# Editing an antibody against a Fido domain protein

Our target is a Fido domain-containing protein from Meiothermus hypogaeus. The site we are looking at spans helices, strands and loops, and our binder is an antibody Fv. Every structure and binding effect here is computed, and none is measured.

Here is the target: MALPSASFFYRYKGHRYPTGKLVEVLHRNALVRYGGLEGVRDKSALESALYAPISTAGGEDAYPTFFSKVAALGFRLVRNHAFHDANKRTAWLVVETTLHANNYYISRPAIEIEDIMVMMAAGYLSIEGFRVFLLIACNQDYTDKHL

And the starting antibody: VH: QVQLQQSDAELVKPGASVKISCKASGYTFTDYFMHWAKQKPEQGLEWIGYIQPYNGNTKYNEKFKGKATLTADKSSSTAYMQLNSLTSEDSAVYFCKRTPEDHWGQGTTLTVSS VL: DIQMTQSPASLSVSVGETVTITCRASENIRVFVAWYQQKQGKSPQLLVYAADELADGVPSRFSGSGSGTQYSLKINSLQSEDFGSYYCQHEYELPHTFGGGTRLEIK

Structure prediction before any mutation:
């Protein structure tokens, strides 16, 4: 499935997911506020993260639910270290923006979000752990298997 | 075909309450959010709030807290907005709107008159 | 709350002209702007969401653009059915505020 690069989002199985165009805008926004070196450090790492929502294994989606797809996206952005600077901040902006594009709004304090992103970057939080956090942050039942 | 069918126009007296319905068809009601908006004649739109029918979660514009109450009935695929303590300032057209992939109801005109 | 300042309030133009309507947000709303068309006596209809995504079934003469605080809706080669009112709305955070509207009238 080809990803449309002219728009900020693409649609897949009833949801909207970010394109490289959106990530570029959000990364520039992170740099303007907080400074740092501009640019993509690793193109392959960035592409791997952006394709997480449509990734398949054995002919099935590797991440079967919306929140698992978004969690994988954020996890790959942080862990793959795709940008020279503002990597965690950019990853969070992409995740938050994707949730908002699908009508899910975050209701957690900034300090808690920072702690979660630091934990994930350091290897202490799995994709499933991040999915659980995202469900809680969007006022969803964190035990829900369909989201 | 996605359709949001709102209840008929209402003429009510000040101090009364009214409950406007928005019946959804043509999609899975619990997969989307339902928003409500107010429009006075020849004026702009105001966002009132939303309900997530999947779990009943609501959020309100602070301006409408205490005025509007949003509910949803999953079994009938119908969202409701109750407006309390009506005054002439509540006279408007009220819309429901599905999100994402927006579709608007046809509007319900509320007239509050003594 | 985030305010959306929409301009112009009204515009008198002829069929075939190109029109641009703008919205400025009081805070950075990234790309979370929707544009609606409302014909007299009808409900609003979505034209554009996420600043630049054309809604299904909307003619390609409509386009949206912008990021940050500045957003535009452009209508190329205006058709007679395009007259009516236009609204922007941000969807970045709650409450989702609307712009004041633009009435597009035939000259």
């Amino acid at each position: 499935m080809a990803l449309p690069s002219a728009s900020f989002f693409y649609r897949y199985k009833g949801h909207r997911y970010p394109t490289g165009k959106l990530v570029e805008v959000l990364h520039r926004n992170a740099l303007v506020r907080y400074g740092g070196l501009e640019g993509v450090r690793d193109k392959s790492a960035l592409e791997s993260a952006l394709y997480a929502p449509i990734s398949t294994a054995g002919g099935e989606d590797a991440y079967p639910t919306f929140f698992s797809k978004v969690a994988a996206l954020g996890f790959r952005l942080v862990r793959n270290h795709a940008f020279h600077d503002a990597n965690k901040r950019t990853a969070w902006l992409v995740v938050e923006t994707t949730l908002h594009a699908n009508n899910y709004y975050i209701s957690r304090p900034a300090i808690e979000i920072e702690d979660i992103m630091v934990m994930m970057a350091a290897g202490y939080l799995s994709i499933e752990g991040f999915r659980v956090f995202l469900l809680i942050a969007c006022n969803q039942d964190y035990t829900d298997k369909h989201l | 075909q996605v359709q949001l069918q709102q209840s008929d126009a209402e003429l009510v007296k000040p101090g009364a309450s009214v409950k406007i319905s928005c019946k959804a068809s043509g999609y899975t009601f619990t997969d989307y959010f339902m928003h409500w908006a107010k429009q006075k004649p020849e004026q702009g739109l105001e966002w009132i709030g939303y309900i997530q029918p999947y779990n009943g979660n609501t959020k309100y514009n602070e301006k409408f807290k205490g005025k509007a109450t949003l509910t949803a009935d999953k079994s009938s695929s119908t969202a409701y907005m109750q407006l309390n303590s009506l005054t002439s300032e509540d006279s408007a057209v009220y819309f429901c709107k599905r999100t994402p992939e927006d579709h608007w109801g046809q509007g319900t005109t509320l007239t509050v008159s003594s | 709350d985030i305010q959306m300042t929409q301009s112009p309030a009204s515009l008198s133009v002829s069929v075939g002209e190109t029109v641009t309507i703008t919205c400025r947000a009081s805070e950075n709303i990234r790309v979370f702007v929707a544009w609606y068309q409302q014909k007299q006596g009808k409900s609003p209809q979505l034209l554009v969401y996420a600043a630049d995504e054309l809604a299904d079934g909307v003619p390609s003469r409509f386009s949206g653009s912008g990021s940050g605080t500045q957003y535009s809706l452009k209508i190329n080669s205006l058709q007679s059915e395009d007259f009516g009112s236009y609204y922007c709305q941000h969807e970045y955070e709650l409450p989702h505020t609307f712009g004041g509207g633009t009435r597009l009238e035939i000259k």

Numbering runs sequentially along each chain. Antibody residues always carry the label heavy or light, and unlabelled residues are the target's.

## Heavy Q52K + light E91V

Once these edits are made, the predicted interaction is badly undermined, and no reliable pose emerges. Heavy Gln52 in CDR-H2 had hydrogen-bonded to Gln140, and light Glu91 in CDR-L3 to Tyr105 through a backbone bond. Either edit could be responsible.

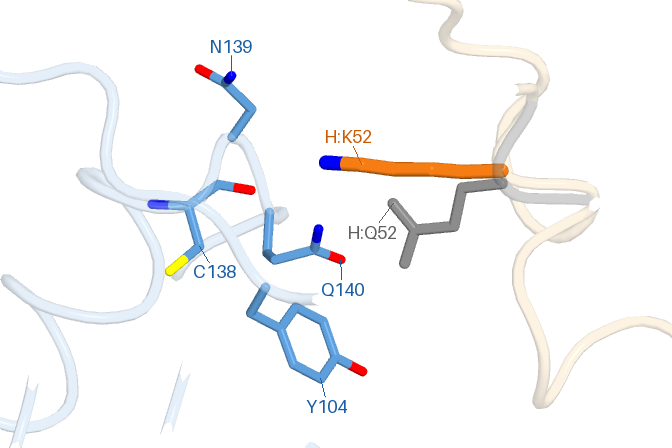
Heavy Q52K, laid onto the earlier pose near Tyr104, Asn139 and Gln140, with the old side chain gray, the new one orange and target residues blue. Here and below, any dashes link polar atoms that lie close in one sampled model; the text goes by what most predictions agree on, which may be fewer bonds.

## Heavy Y50R + heavy N57R

It seems from the model that this variant binds far less strongly than the best design so far, with its placement uncertain. Two long, positive side chains in CDR-H2 replace a ring resting against Tyr105 and an amide bonded to the Asn139 backbone. They may crowd or repel each other.

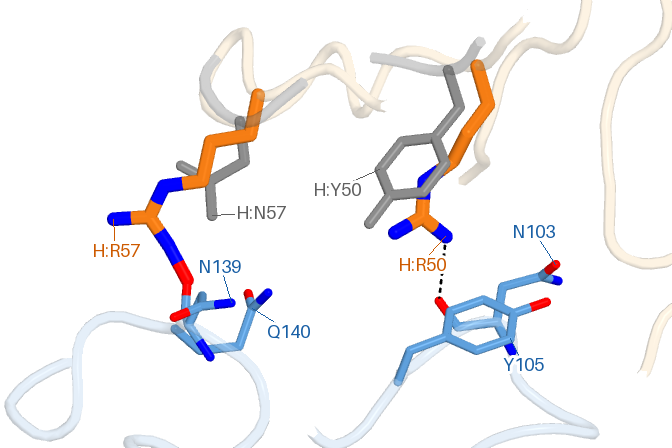
Heavy Y50R + heavy N57R, with Asn103, Tyr105, Asn139 and Gln140.

## Light V31L

What light V31L does to predicted binding is weaken it greatly, leaving no trustworthy pose. Light Val31 in CDR-L1 nestles against Phe8 and Leu22. Leucine is also hydrophobic, so I suspect its extra length or different branching fits poorly.

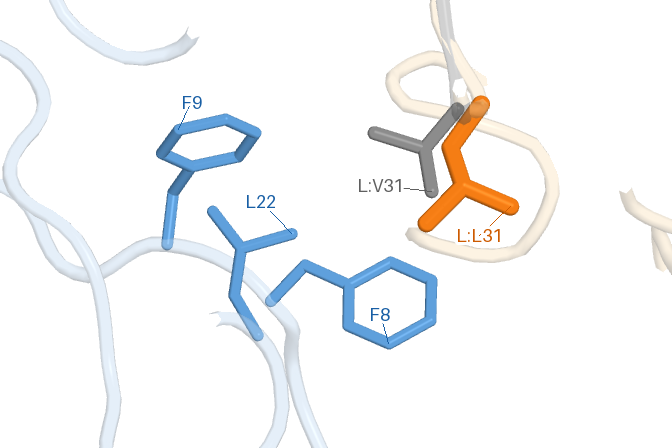
Light V31L, with Phe8, Phe9 and Leu22.

## Heavy F33V + light D52S

In our computational screen, this pair is predicted to weaken binding sharply, and the complex is poorly defined. We give up a CDR-H1 ring lying against Asn103 and Tyr104, and a CDR-L2 aspartate that touches Phe8 and forms a salt bridge with Lys21. We cannot separate the two losses.

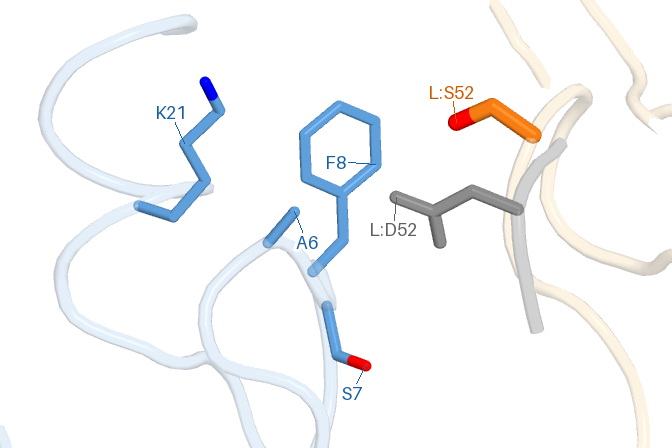
Light D52S, with Ser7, Phe8 and Lys21.

## Heavy H35K + heavy N57D

With these edits, the modelled interaction is severely undermined, and the antibody finds no convincing position. Heavy His35 in CDR-H1 only grazed Asn103, while heavy Asn57 bonded to the Asn139 backbone. Both edits introduce charge, which may be costly beside neutral partners.

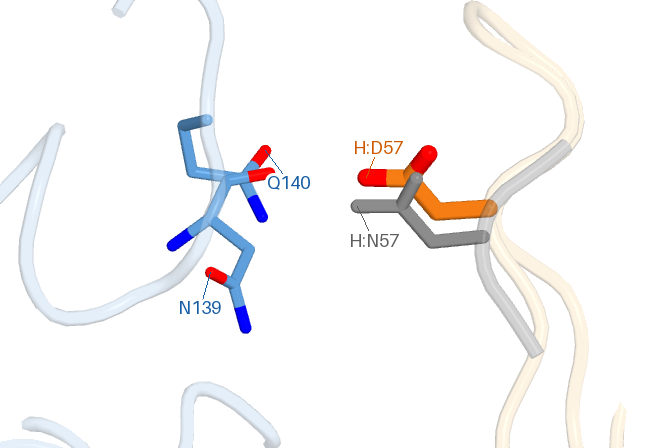
Heavy N57D, with Asn139 and Gln140.

## Heavy Y50F + light Y92W

This variant is predicted to bind more strongly than the best design so far, and we carry both edits forward. Heavy Phe50 still meets Tyr105. Light Trp92 in CDR-L3 keeps the backbone hydrogen bond to His100 and now spreads over Glu96, Thr97 and His100.

Nearby, light Phe32 gains Phe9 and light Leu94 gains Tyr105, while a few contacts lapse, including that of light Val31 with Leu22. The broader ring plausibly helps, though neither edit is tested alone.

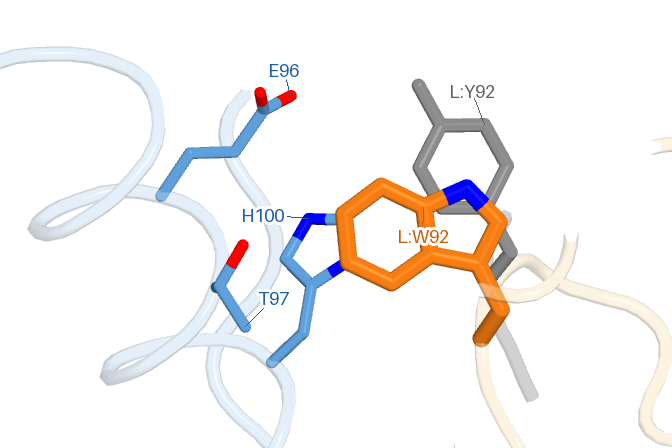
Light Y92W, with Glu96, Thr97 and His100.

## Light E53Q

What light E53Q does to predicted binding is leave it about as is, so we keep the glutamate. This CDR-L2 residue had hydrogen-bonded to Ser7. Glutamine leans against Ser7 and bonds to the Phe9 backbone instead, apparently an even trade.

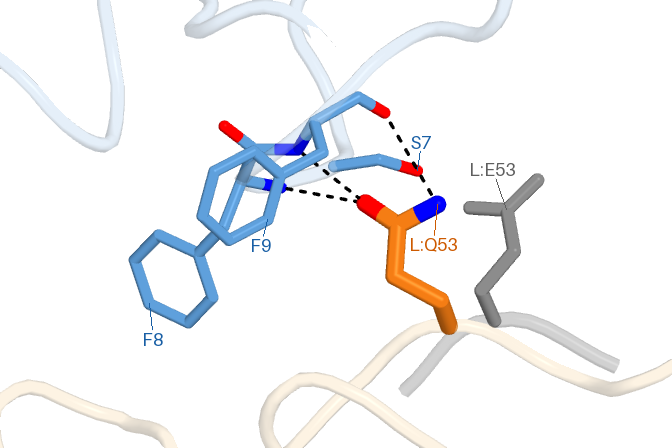
Light E53Q, with Ser7, Phe8 and Phe9.

## Light E53Q + light L94V

Our screen predicts that this pair weakens binding greatly. Light Gln53 touches Ser7 without a hydrogen bond, and the shorter light Val94 in CDR-L3 loses steady contact with Tyr105. Since light E53Q alone changed little, suspicion falls on the valine, or on the combination.

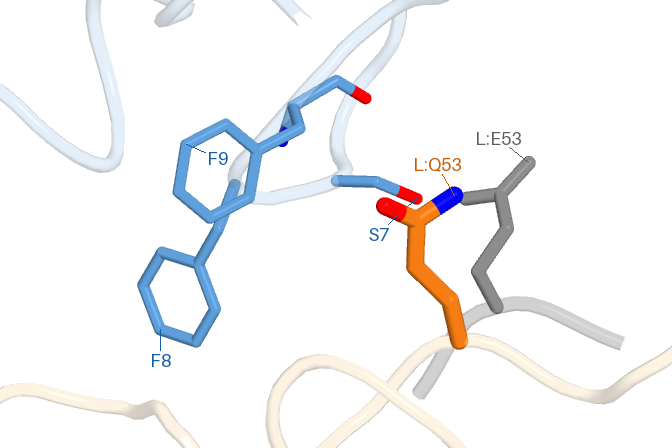
Light E53Q, with Ser7, Phe8 and Phe9.

## Light D52F

Once light D52F is made, the computed interaction is heavily undermined. The ring still touches Phe8, but the Lys21 salt bridge is gone, and light Trp92 slips off Thr97. New hydrogen bonds elsewhere do not compensate, suggesting that the negative charge matters here.

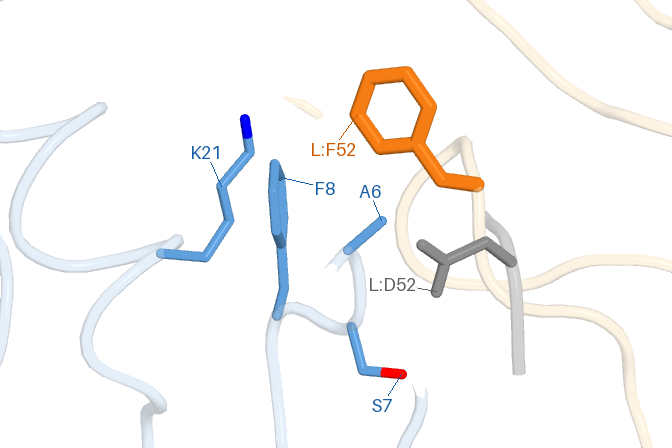
Light D52F, with Ser7, Phe8 and Lys21.

## Heavy F50L + light R30F

In the model, this variant seems to bind more strongly, and it becomes the best design so far. Heavy Leu50 only brushes Tyr105. In CDR-L1, light Phe30 trades the arginine's salt bridge with Glu96 for contact with Leu26 and Asn29. Covering that partly hydrophobic helical surface may be worth more than the charge pair, but the two edits share the credit.

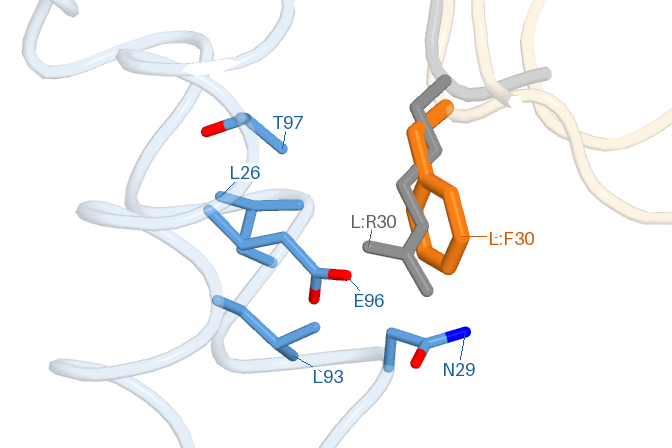
Light R30F, with Leu26, Asn29, Leu93 and Glu96.

## Light D52E + light W92R

What this pair does to predicted binding is weaken it. Light Glu52 preserves both the Phe8 contact and the Lys21 salt bridge. Light Arg92 pairs with Glu96 and hydrogen-bonds to His100, but the tryptophan's broad coverage disappears. That looks the likelier cost, although the longer acid could contribute.

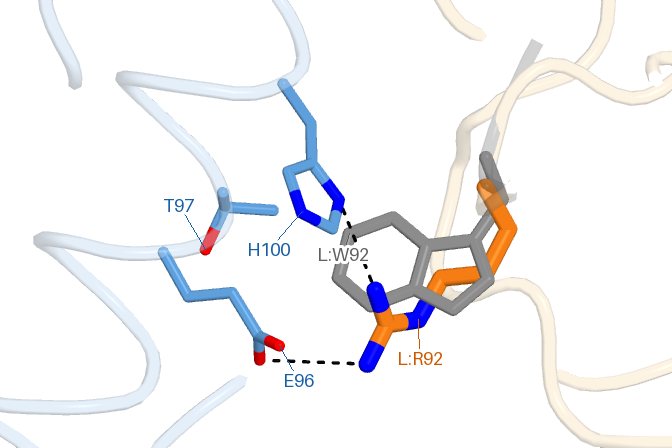
Light W92R, with Glu96, Thr97 and His100.

## Heavy T99D + light V31P

Computationally, these edits are predicted to weaken binding considerably. Yet heavy Asp99 in CDR-H3 keeps the Asn103 hydrogen bond and adds a salt bridge to Arg16, while light Pro31 reaches Phe9 and Leu22 as well as Phe8. Light Trp92 does lose Thr97, but the contacts hardly explain so large a drop.

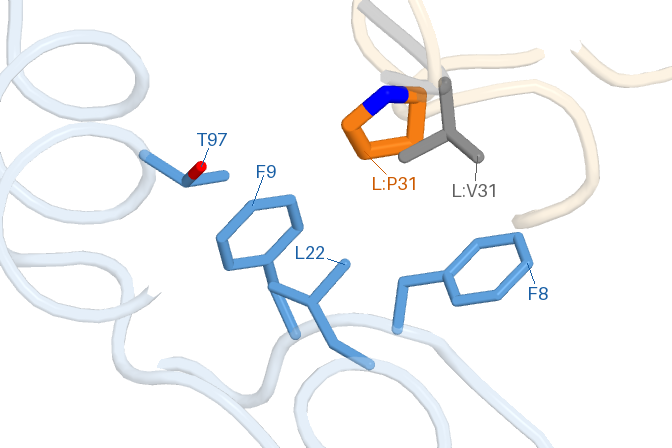
Light V31P, with Phe8, Phe9, Leu22 and Thr97.

## Light E53Q

Once light E53Q is made in the current background, the predicted interaction is undermined. Glutamine retains the hydrogen bond to Ser7 and adds close contact with it, so the contacts offer no clear explanation. Notice that an edit's effect can depend on the design it enters.

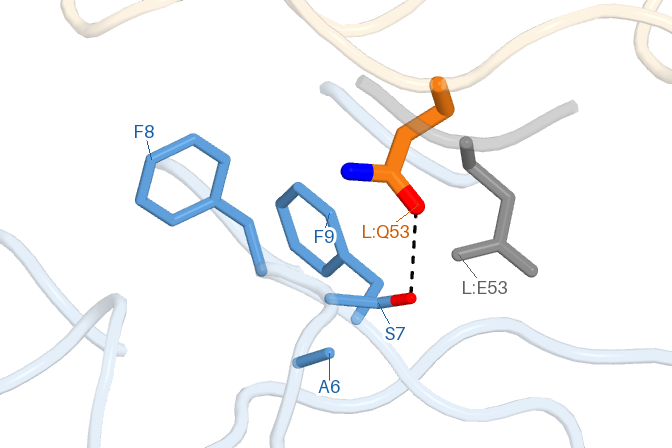
Light E53Q, with Ala6, Ser7, Phe8 and Phe9.

## Heavy Q52T

This variant is expected to bind far less strongly than the best design so far, and its pose is unresolved. Threonine is polar, but probably too short to reproduce the glutamine's bond to Gln140. Since lysine also fared poorly in a paired candidate, both reach and amide chemistry may matter.

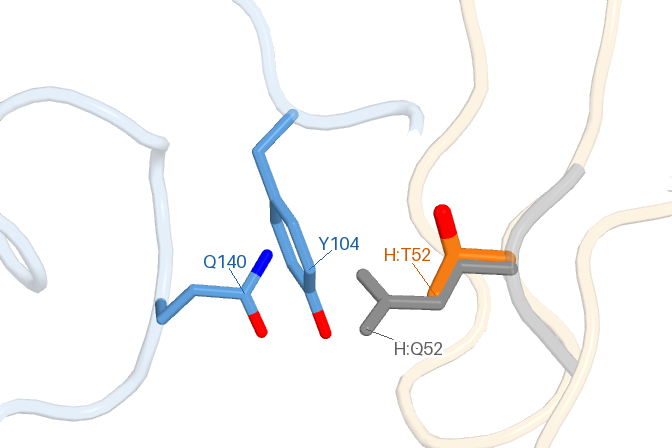
Heavy Q52T, laid onto the earlier pose near Tyr104 and Gln140.

## Light Y49K

What light Y49K does to predicted binding is strengthen it, and we carry it forward. This framework residue lies against Arg16 before and after, hardly an obvious home for a positive charge.

The benefit may be indirect. Heavy Pro100 now meets Arg16 and Asn102, and light Val31 regains Leu22. Light Glu53 lets go of Ser7 and, in this design, forms salt bridges with Arg11 and Arg16.

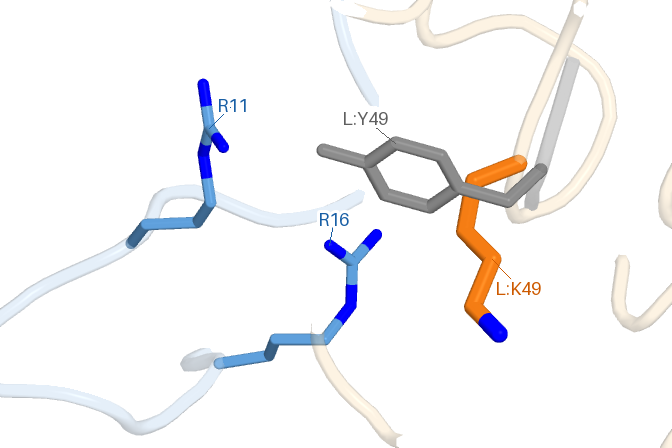
Light Y49K, with Arg11 and Arg16.

## Heavy L50Q + light F30N

In our screen, this candidate is predicted to weaken binding. Heavy Gln50 turns a glancing contact into a hydrogen bond with the Asn103 backbone. Light Asn30 bonds to Asn29 and keeps Leu26, but loses Leu93, while light Val31 loses Leu22. The new bonds apparently fail to repay the lost hydrophobic contact.

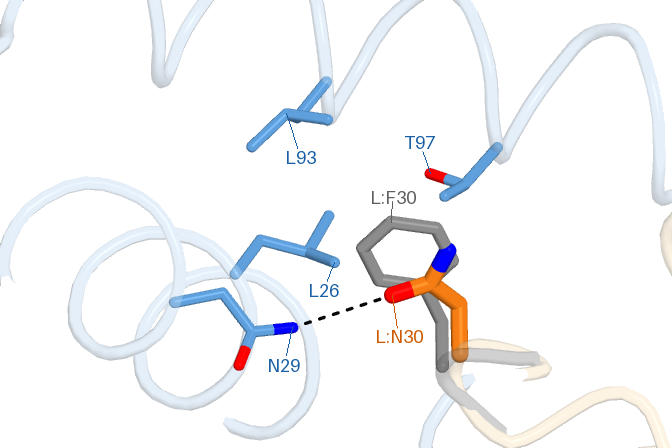
Light F30N, with Leu26, Asn29, Leu93 and Thr97.

## Light E53I + light W92N

With this pair, the modelled interaction is drastically undermined, and no dependable pose remains. Isoleucine cannot make the salt bridges to Arg11 and Arg16, and asparagine is too small to cover Glu96, Thr97 and His100 as tryptophan does. Either loss might suffice.

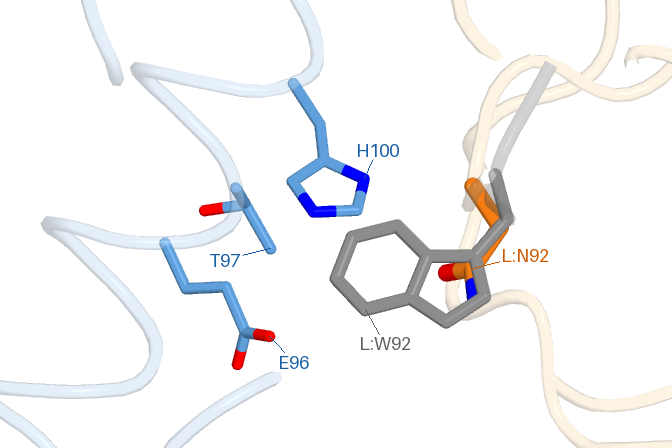
Light W92N, laid onto the earlier pose near Glu96, Thr97 and His100.

## What this target wants

The best design overall carries heavy Y50L + light R30F + light Y49K + light Y92W. It is predicted to bind far better than the starting antibody, with a confidently modelled interface.

Here is its sequence: VH: QVQLQQSDAELVKPGASVKISCKASGYTFTDYFMHWAKQKPEQGLEWIGLIQPYNGNTKYNEKFKGKATLTADKSSSTAYMQLNSLTSEDSAVYFCKRTPEDHWGQGTTLTVSS VL: DIQMTQSPASLSVSVGETVTITCRASENIFVFVAWYQQKQGKSPQLLVKAADELADGVPSRFSGSGSGTQYSLKINSLQSEDFGSYYCQHEWELPHTFGGGTRLEIK

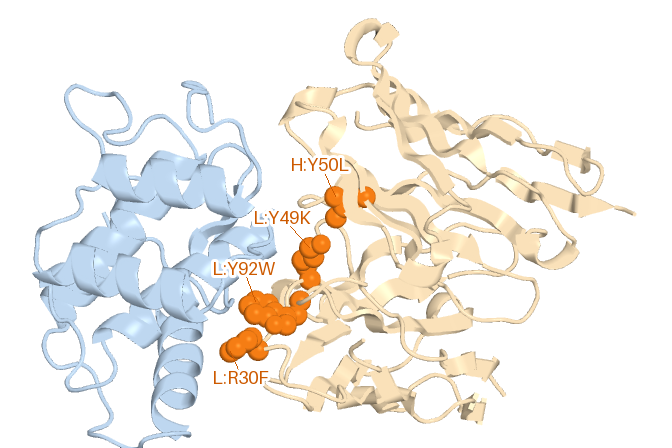
The whole final complex, with the target pale blue, the antibody pale orange and side chains that differ from the start as orange spheres.

On the light chain, the predictions favor aromatic rings against the helices: light Phe30 over Leu26, Asn29 and Leu93, and light Trp92 over Glu96, Thr97 and His100, with light Phe32 alongside. They favor compact light Val31 against Phe8 and Leu22, and light Leu94 reaching Tyr105. Acids suit the basic residues, with light Asp52 facing Lys21 and light Glu53 facing Arg11 and Arg16. Lysine is preferred to tyrosine at light position 49.

On the heavy chain, they favor keeping the neutral hydrogen-bonding network, above all heavy Gln52 with Gln140 and Tyr104. Heavy Asn57 holds the Asn139 backbone, heavy His35 and heavy Thr99 hold Asn103, and heavy Phe33 lies against Asn103 and Tyr104. Heavy position 50 accommodates leucine.

The predictions argue against adding charge to that network, lengthening light Val31, shortening heavy Gln52 or light Leu94, and removing the acid at light position 52. And although the evidence comes from paired edits, they discourage trading the rings at light positions 30 and 92 for polar side chains, even when that buys a hydrogen bond or a salt bridge.